# Nanobody variants against DNA gyrase subunit A

Target, gammaproteobacterial DNA gyrase subunit A: MHWLKVYELPMASRTARGKPIINLLPLEKEEVINAILPVSEFNDEQFVFMVTSSGTCKKTSLTNFARPRKGGIIAIELRDGDKLVGVEITSGEHDIMLFSANGKSIRFKESDVRAVGRTAIGVRGIKLTDDEVVSLIVAEQDSPILTATEKGYGKRTALDEYRSQARGGSGVISIKTSDRNGKVVGAIQVTDEDEMMLISNKGTLVRARAVDVSIIGRNTQGVTLINIAKGEKLVSVAKIAETEEEDAEGEEQASEE

Starting nanobody (both chains numbered sequentially): QVQLVESGGGLVQAGGSLRLSCAASGFTSSILAMAWFRRAPGKEREFVAAIILTGGITYYADSVKGRFTISRDHAKNTVSLQMNSLRPEDTAVYYCAAFAASRSNFFKPNGMNYWGQGTRVTVSA

Co-folded model of the target and the binder:
Amino acid sequence: MHWLKVYELPMASRTARGKPIINLLPLEKEEVINAILPVSEFNDEQFVFMVTSSGTCKKTSLTNFARPRKGGIIAIELRDGDKLVGVEITSGEHDIMLFSANGKSIRFKESDVRAVGRTAIGVRGIKLTDDEVVSLIVAEQDSPILTATEKGYGKRTALDEYRSQARGGSGVISIKTSDRNGKVVGAIQVTDEDEMMLISNKGTLVRARAVDVSIIGRNTQGVTLINIAKGEKLVSVAKIAETEEEDAEGEEQASEE
Amino acid sequence: QVQLVESGGGLVQAGGSLRLSCAASGFTSSILAMAWFRRAPGKEREFVAAIILTGGITYYADSVKGRFTISRDHAKNTVSLQMNSLRPEDTAVYYCAAFAASRSNFFKPNGMNYWGQGTRVTVSA
């Protein structure tokens, strides 16, 4: 059993820019940073929603993290072999979707997860057998889910094919997995305007447009997203950041020079 | 006008630590990944570490896993390489590189679009 902690990063000045995050925190020797979430204000209308590879979910009011100690504060306790897979700041108003390596998914209302304190263990989000959660989606839009697999297959599937159901069940098929397509490496919610990166274990990085990925049903193996070499596998799929954020980044960078 | 500027190189004894930084400027399009490569005298450049700027996924050469940590500065467009437990074989010129194209392999030097001038790291026995 081990712990994940939350630390506050300095939001003070741009002078913290250029300093490695690891040097700003009193981390234990083997601690690593799993996620960095920007928080503009702490309030009791937002939550930190967490999911582990075993399918355990925990939701804690954002205000519970407003005053971290120098040594950090515990955000979640993990069983041996379990790991944090997803962390999101949520409004509590949208459906949660979890996606597993074996091609299962569940969609449930966030309100079905009661907010708890930092030391609570959490609740089962999806019932898994010899499987693990690979993605957390907060379904804030009515747009398709893109799923990608180890052997370079994938698809988009309309959001309404994922019916809302009770939290903690076995879920439904999101994609048929087999030796042909391999396990699911990730799922993301995309619009036609989105671009994504497909990343392999051998250093291949491909930028692709979501609109070019076929929309097909849940109970399918998907279509080829990219051709990968024999023995190579995809390890990640990620949405590329929006242009406005990059424009602001560029302007801010120029003004500081 | 794209520039990558490395800093933090120097001389250190074996077992010591150094932190390299790379600041990127002049980009008009999205940088997708940044990486560190190194070149020892008489050798070709070799991959050290990479970070995918969207999502923060990191990759390491086997020879540096557990000793080196690549991270992105929260202020953006700056990456750091924390090098711990340094060995004489880590002696090299370290180059920062960036990728902003549609397809490449960031384990290979030919897959990177932009390069810094390098910073020298010398690890004495």

Every structure and binding outcome here was computed, and nothing was measured.

## The CDR loops and the target's strands

The first variant put aspartate in place of nanobody Phe99, which lay against target Leu205, and lysine in place of Ser104, which shared a backbone hydrogen bond with that leucine. The pair was predicted to weaken binding. No reliable pose emerged, though a carboxylate would plausibly suit the leucine less than a nonpolar ring.

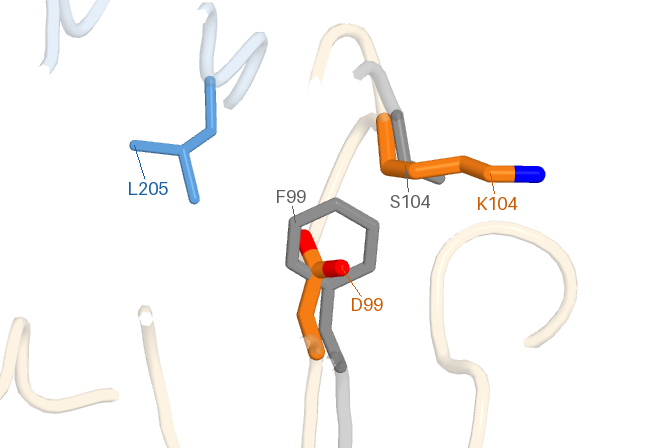
Aspartate in place of Phe99 and lysine in place of Ser104 near target Leu205, with old side chains gray, new ones orange and target residues blue. Only one of the repeated predictions is pictured each time, with dashes for its possible hydrogen bonds; some don't hold up in repeat predictions, and the text doesn't count them.

Next came tryptophan in place of Tyr59, which touched target Ile199, and proline in place of Phe107, which touched target Lys202 and Gly203. Predicted binding diminished, and the nanobody's placement was uncertain. Proline may have distorted CDR3, or the larger ring may have fitted poorly.

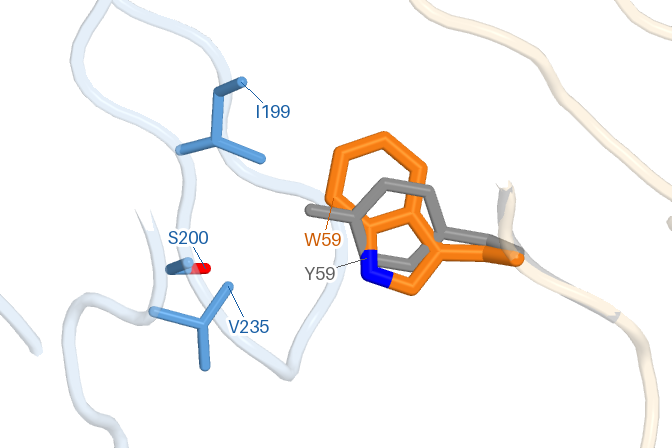
Tryptophan in place of Tyr59, overlaid on the earlier pose near target Ile199, Ser200 and Val235.

Valine in place of Leu32 accompanied threonine in place of Asn105. The leucine had contacted target Met197, Leu205, Arg207 and Ile240, while the asparagine hydrogen-bonded to the backbone of target Lys202. This variant was predicted to weaken binding. It had no dependable pose, but both replacements may have lacked reach.

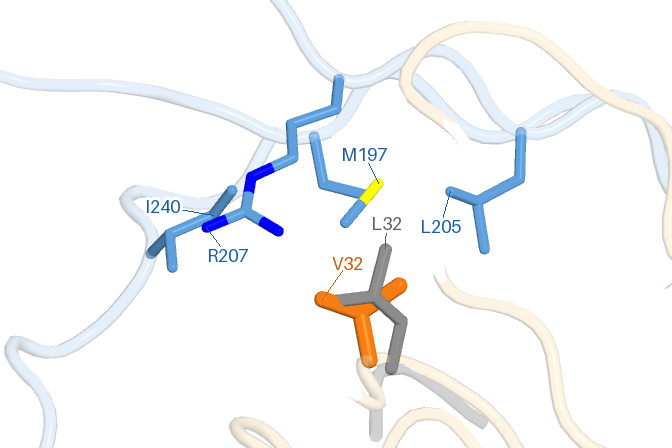
Valine in place of Leu32 among target Met197, Leu205, Arg207 and Ile240.

CDR2 received isoleucine in place of Thr54, which grazed target Met197 and residues 238–241, and methionine in place of Ile57, which grazed target Ile199 and Ser236. Together they were predicted to strengthen binding, and this became the working design. Ile54 settled against target Met197 and Ile240, and Met57 against target Ser236, suggesting that closer packing helped.

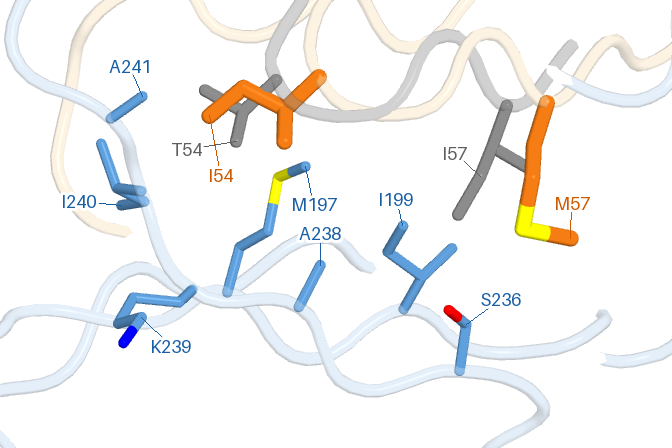
Isoleucine in place of Thr54 and methionine in place of Ile57 near target Met197, Ser236 and Ile240.

CDR3 then took glycine in place of Ser104, the backbone partner of target Leu205, and valine in place of Phe106, which contacted target Ile199, Gly203 and Leu205. These mutations were predicted to boost binding greatly, and both were kept. Their backbone hydrogen bonds persisted, position 106 lost target Ile199, and nanobody Ile52 gained target Leu205 as Leu32 lost it. Smaller side chains perhaps let the loop sit more comfortably along the strand.

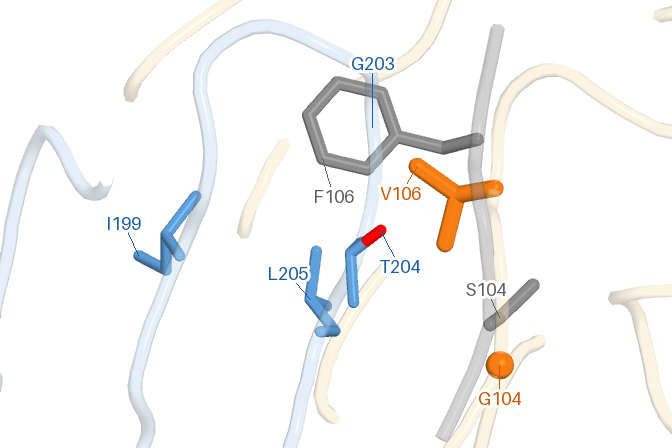
Glycine in place of Ser104 and valine in place of Phe106 beside target Ile199, Gly203 and Leu205.

## Around target Met197 and Leu205

Methionine in place of Ile54, which touched target Met197 and Ile240, was paired with tryptophan in place of Asn105, which bonded to target Lys202. Predicted binding weakened sharply against the working design. No trustworthy pose resulted, but a bulky indole probably could not reproduce asparagine's hydrogen bond.

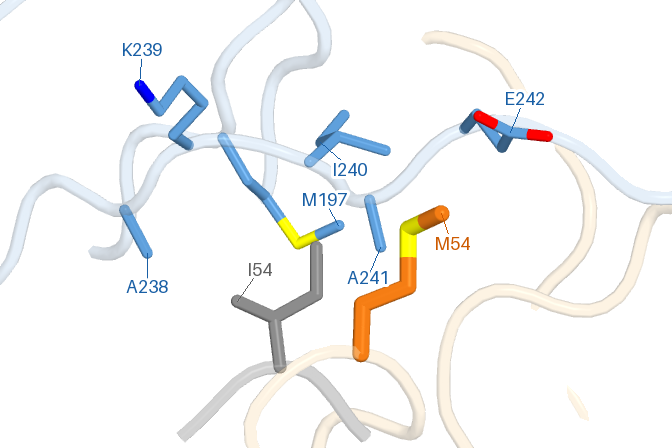
Methionine in place of Ile54 near target Met197 and Ile240.

Another variant carried tryptophan in place of Phe99 and histidine in place of Val106, both neighbors of target Leu205. It was predicted to diminish binding greatly and could not be placed reliably. Two larger side chains may have crowded the leucine.

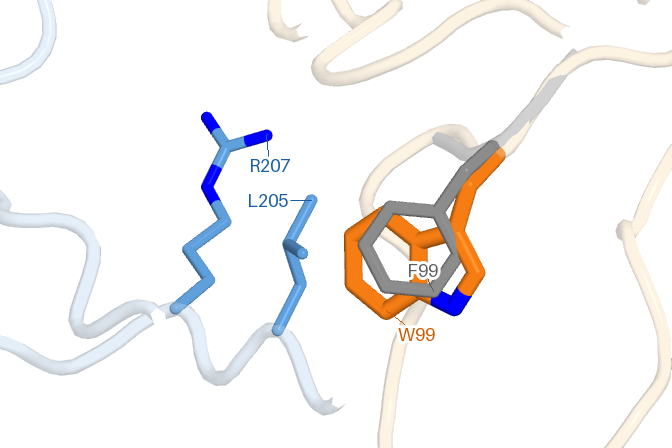
Tryptophan in place of Phe99, overlaid on the earlier pose beside target Leu205 and Arg207.

Methionine in place of both Phe99 and Arg103 came with valine in place of Gly104. The arginine had rested on target Val206, and the other two had engaged target Leu205. A steep loss of binding was predicted, with no dependable pose. Branching at 104 might have obstructed backbone pairing, although either methionine could also have contributed.

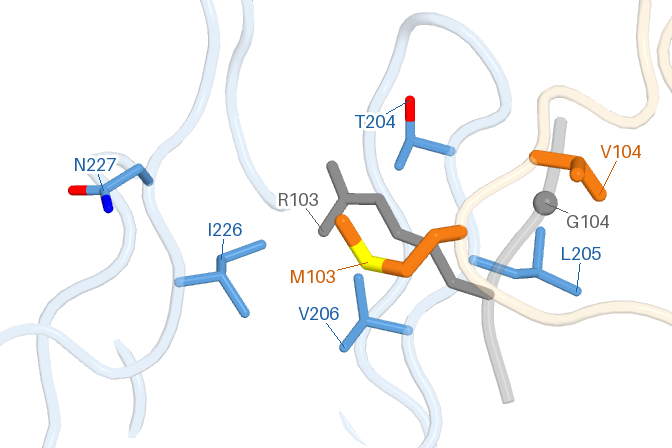
Methionine in place of Arg103 and valine in place of Gly104 near target Leu205 and Val206.

## CDR1 and the interface rim

Alanine in place of Phe27 and glutamate in place of Ser30 altered residues that only brushed target Glu251 and Arg207, respectively. With them came valine in place of Ile54, which lay on target Met197 and Ile240. Predicted binding was essentially unchanged, so the working design stayed. Ala27 had no lasting contact, Glu30 still only brushed the arginine, and Val54 met target Ala238. A new hydrogen bond from nanobody Tyr59 to target Ser200 may have offset lost packing.

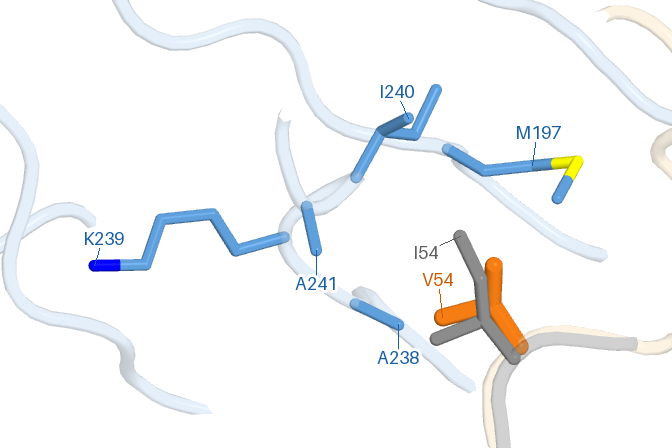
Valine in place of Ile54 near target Met197, Ala238 and Ile240.

Glutamine in place of Ser30, at the fringe of target Arg207, was combined with phenylalanine in place of Asn105, which engaged target Lys202 and Gly203. The combination was predicted to weaken binding severely. Its pose was unresolved, but a phenyl ring cannot supply asparagine's hydrogen bond, a likely cost.

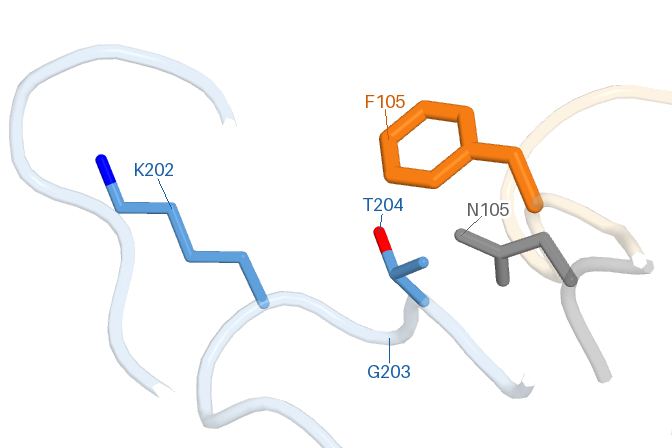
Phenylalanine in place of Asn105 beside target Lys202, Gly203 and Thr204.

Leucine in place of Ser29, which grazed target Arg207, joined arginine in place of Ile54, the partner of target Met197 and Ile240. Modelled binding diminished. In a shifted pose, Leu29 touched target Thr243, while Arg54 kept target Met197, lost Ile240 and hydrogen-bonded to the Ala241 backbone. That bond may not have repaid placing a charge on a nonpolar patch.

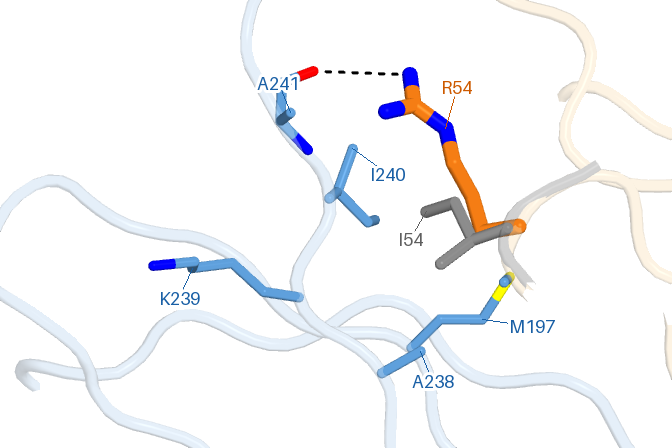
Arginine in place of Ile54 near target Met197, Ile240 and Ala241.

## Target residues 199–207 and their surroundings

The next variant restored isoleucine in place of Met57, which by then touched target Ile199 and Ser236. It also put serine in place of Ala100, which had no regular partner, and arginine in place of Phe107, which lay against target Lys202 and Gly203. The trio was predicted to strengthen binding and entered the working design. Ile57 contacted target Ile199, whereas Ser100 and Arg107 only skimmed the target. The gain may have come through a pose shift that let nanobody Tyr59 hydrogen-bond to the backbone of target Ser200.

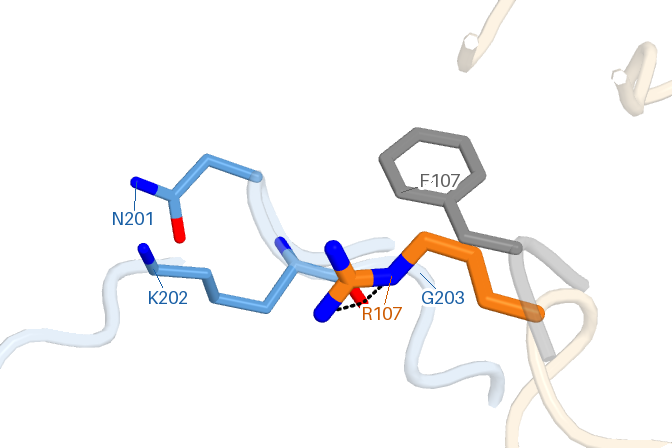
Arginine in place of Phe107 near target Asn201, Lys202 and Gly203.

Tyrosine in place of Phe27, which had no stable contact, accompanied histidine in place of Val106, which engaged target Gly203 and Leu205. Binding was predicted to weaken greatly. His106 kept those contacts, but the pose moved and CDR2 lost contacts with target Met197, Ile199 and Leu205. The larger ring possibly displaced the neighboring loop.

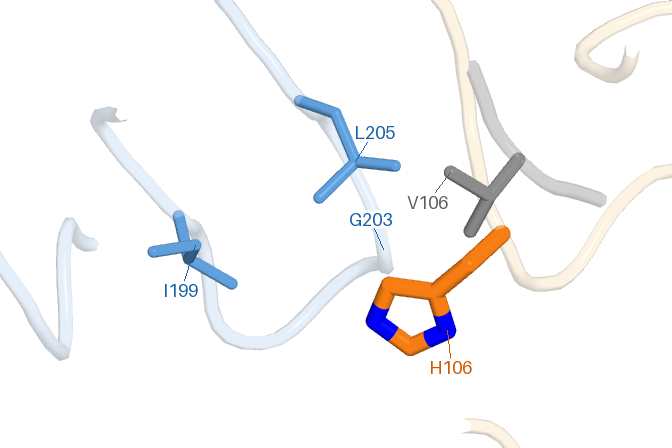
Histidine in place of Val106 near target Ile199, Gly203 and Leu205.

Leucine in place of Ile52, which touched target Ile199 and Leu205, was tested with serine in place of Gly104, the backbone partner of Leu205. Predicted binding diminished steeply. Both positions kept their partners, although the pose shifted and nanobody Ile54 lost target Met197. The contacts did not explain so large a drop.

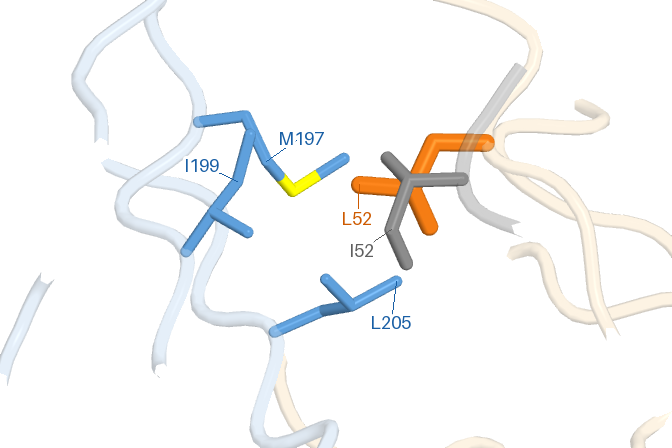
Leucine in place of Ile52 beside target Met197, Ile199 and Leu205.

Leucine in place of Ile54, which rested on target Met197 and Ile240, came with alanine in place of Gly104, opposite target Leu205. These were predicted to weaken binding. Ala104 retained the backbone bond, but in an altered pose Leu54 traded both partners for target Ala238. Either the changed branching or the added methyl group could have disturbed the fit.

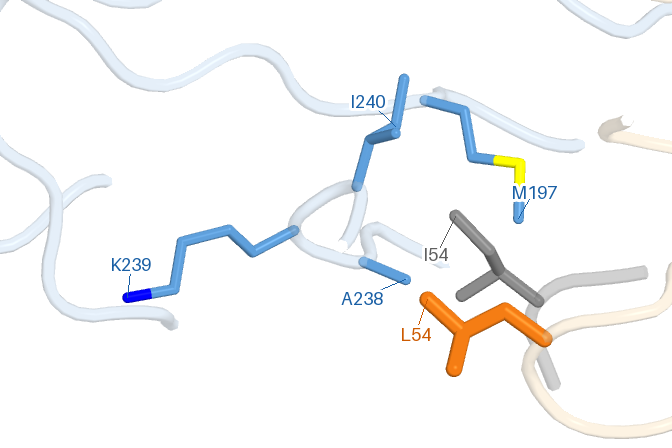
Leucine in place of Ile54 near target Met197, Ala238 and Ile240.

A further variant had leucine in place of both Ser29, then without a steady partner, and Ile57, which touched target Ile199. It added proline in place of Val106, the backbone partner of target Gly203. The set was predicted to diminish binding greatly. Leu29 grazed target Glu244 and Leu57 kept its contact, but the pose shifted and hydrogen bonds to target Gly203 and Ser200 vanished. Proline lacks an amide hydrogen, which probably broke the first of these.

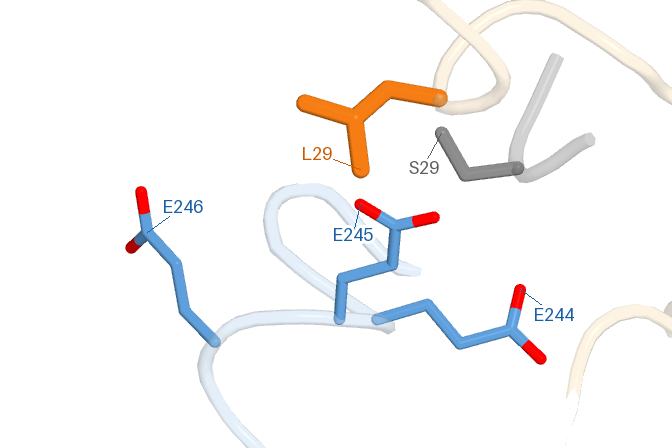
Leucine in place of Ser29 near target Glu244, Glu245 and Glu246.

Tyrosine in place of Ala101, which made no lasting contact, was paired with asparagine in place of Ser102, the backbone partner of target Arg207. Predicted binding held about level, and neither was kept. With a shift in pose, Tyr101 reached target Gln253 and Ala254, and Asn102 kept its bond while adding others to target Glu251. Contacts with this possibly flexible tail may have been worth little.

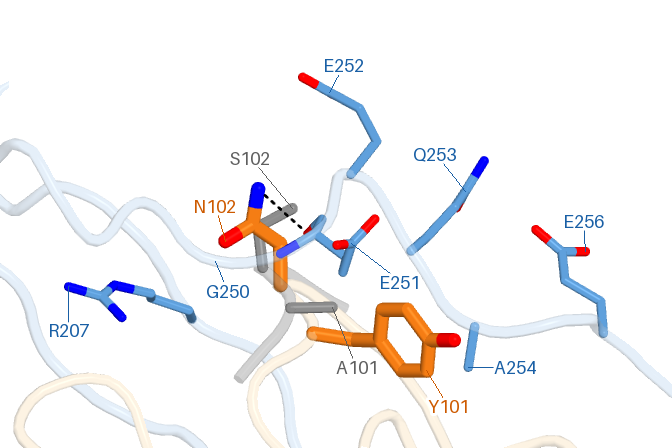
Tyrosine in place of Ala101 and asparagine in place of Ser102 near target Arg207, Glu251, Gln253 and Ala254.

## The whole interface

The best design differed from the start by Ile54, Ser100, Gly104, Val106 and Arg107. It had a confidently modelled interface and was predicted to bind far more strongly.

Its sequence: QVQLVESGGGLVQAGGSLRLSCAASGFTSSILAMAWFRRAPGKEREFVAAIILIGGITYYADSVKGRFTISRDHAKNTVSLQMNSLRPEDTAVYYCAAFSASRGNVRKPNGMNYWGQGTRVTVSA

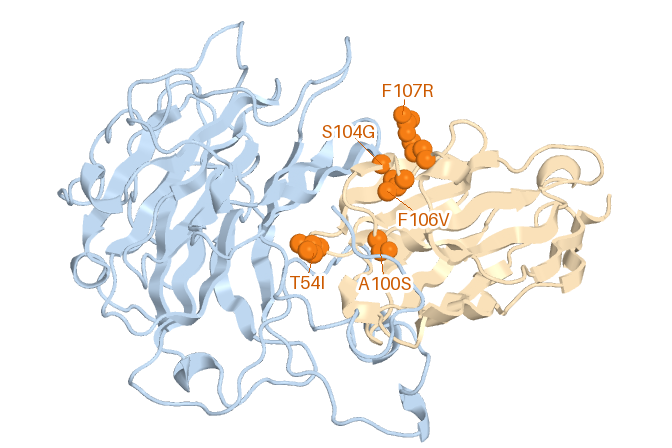
The final complex, with the target pale blue, the nanobody pale orange and side chains that differ from the start as orange spheres.

The predictions favored a CDR3 that paired its backbone with the target's strand, joining nanobody positions 102, 104 and 106 to target Arg207, Leu205 and Gly203. They preferred glycine at 104, compact valine at 106 and asparagine at 105, which hydrogen-bonded to target Lys202 and Thr204.

They also favored nonpolar cover for target Met197, Ile199, Leu205 and Ile240, supplied by nanobody Leu32, Ile52, Ile54, Ile57 and Phe99, with Tyr59 bonding to target Ser200.

The modelled losses argued against any side chain at nanobody position 104, aromatics at 105, histidine or proline at 106, charge at 54 or 99, and even leucine at 52 or 54. Because every variant combined mutations, these single-position preferences remained inferences.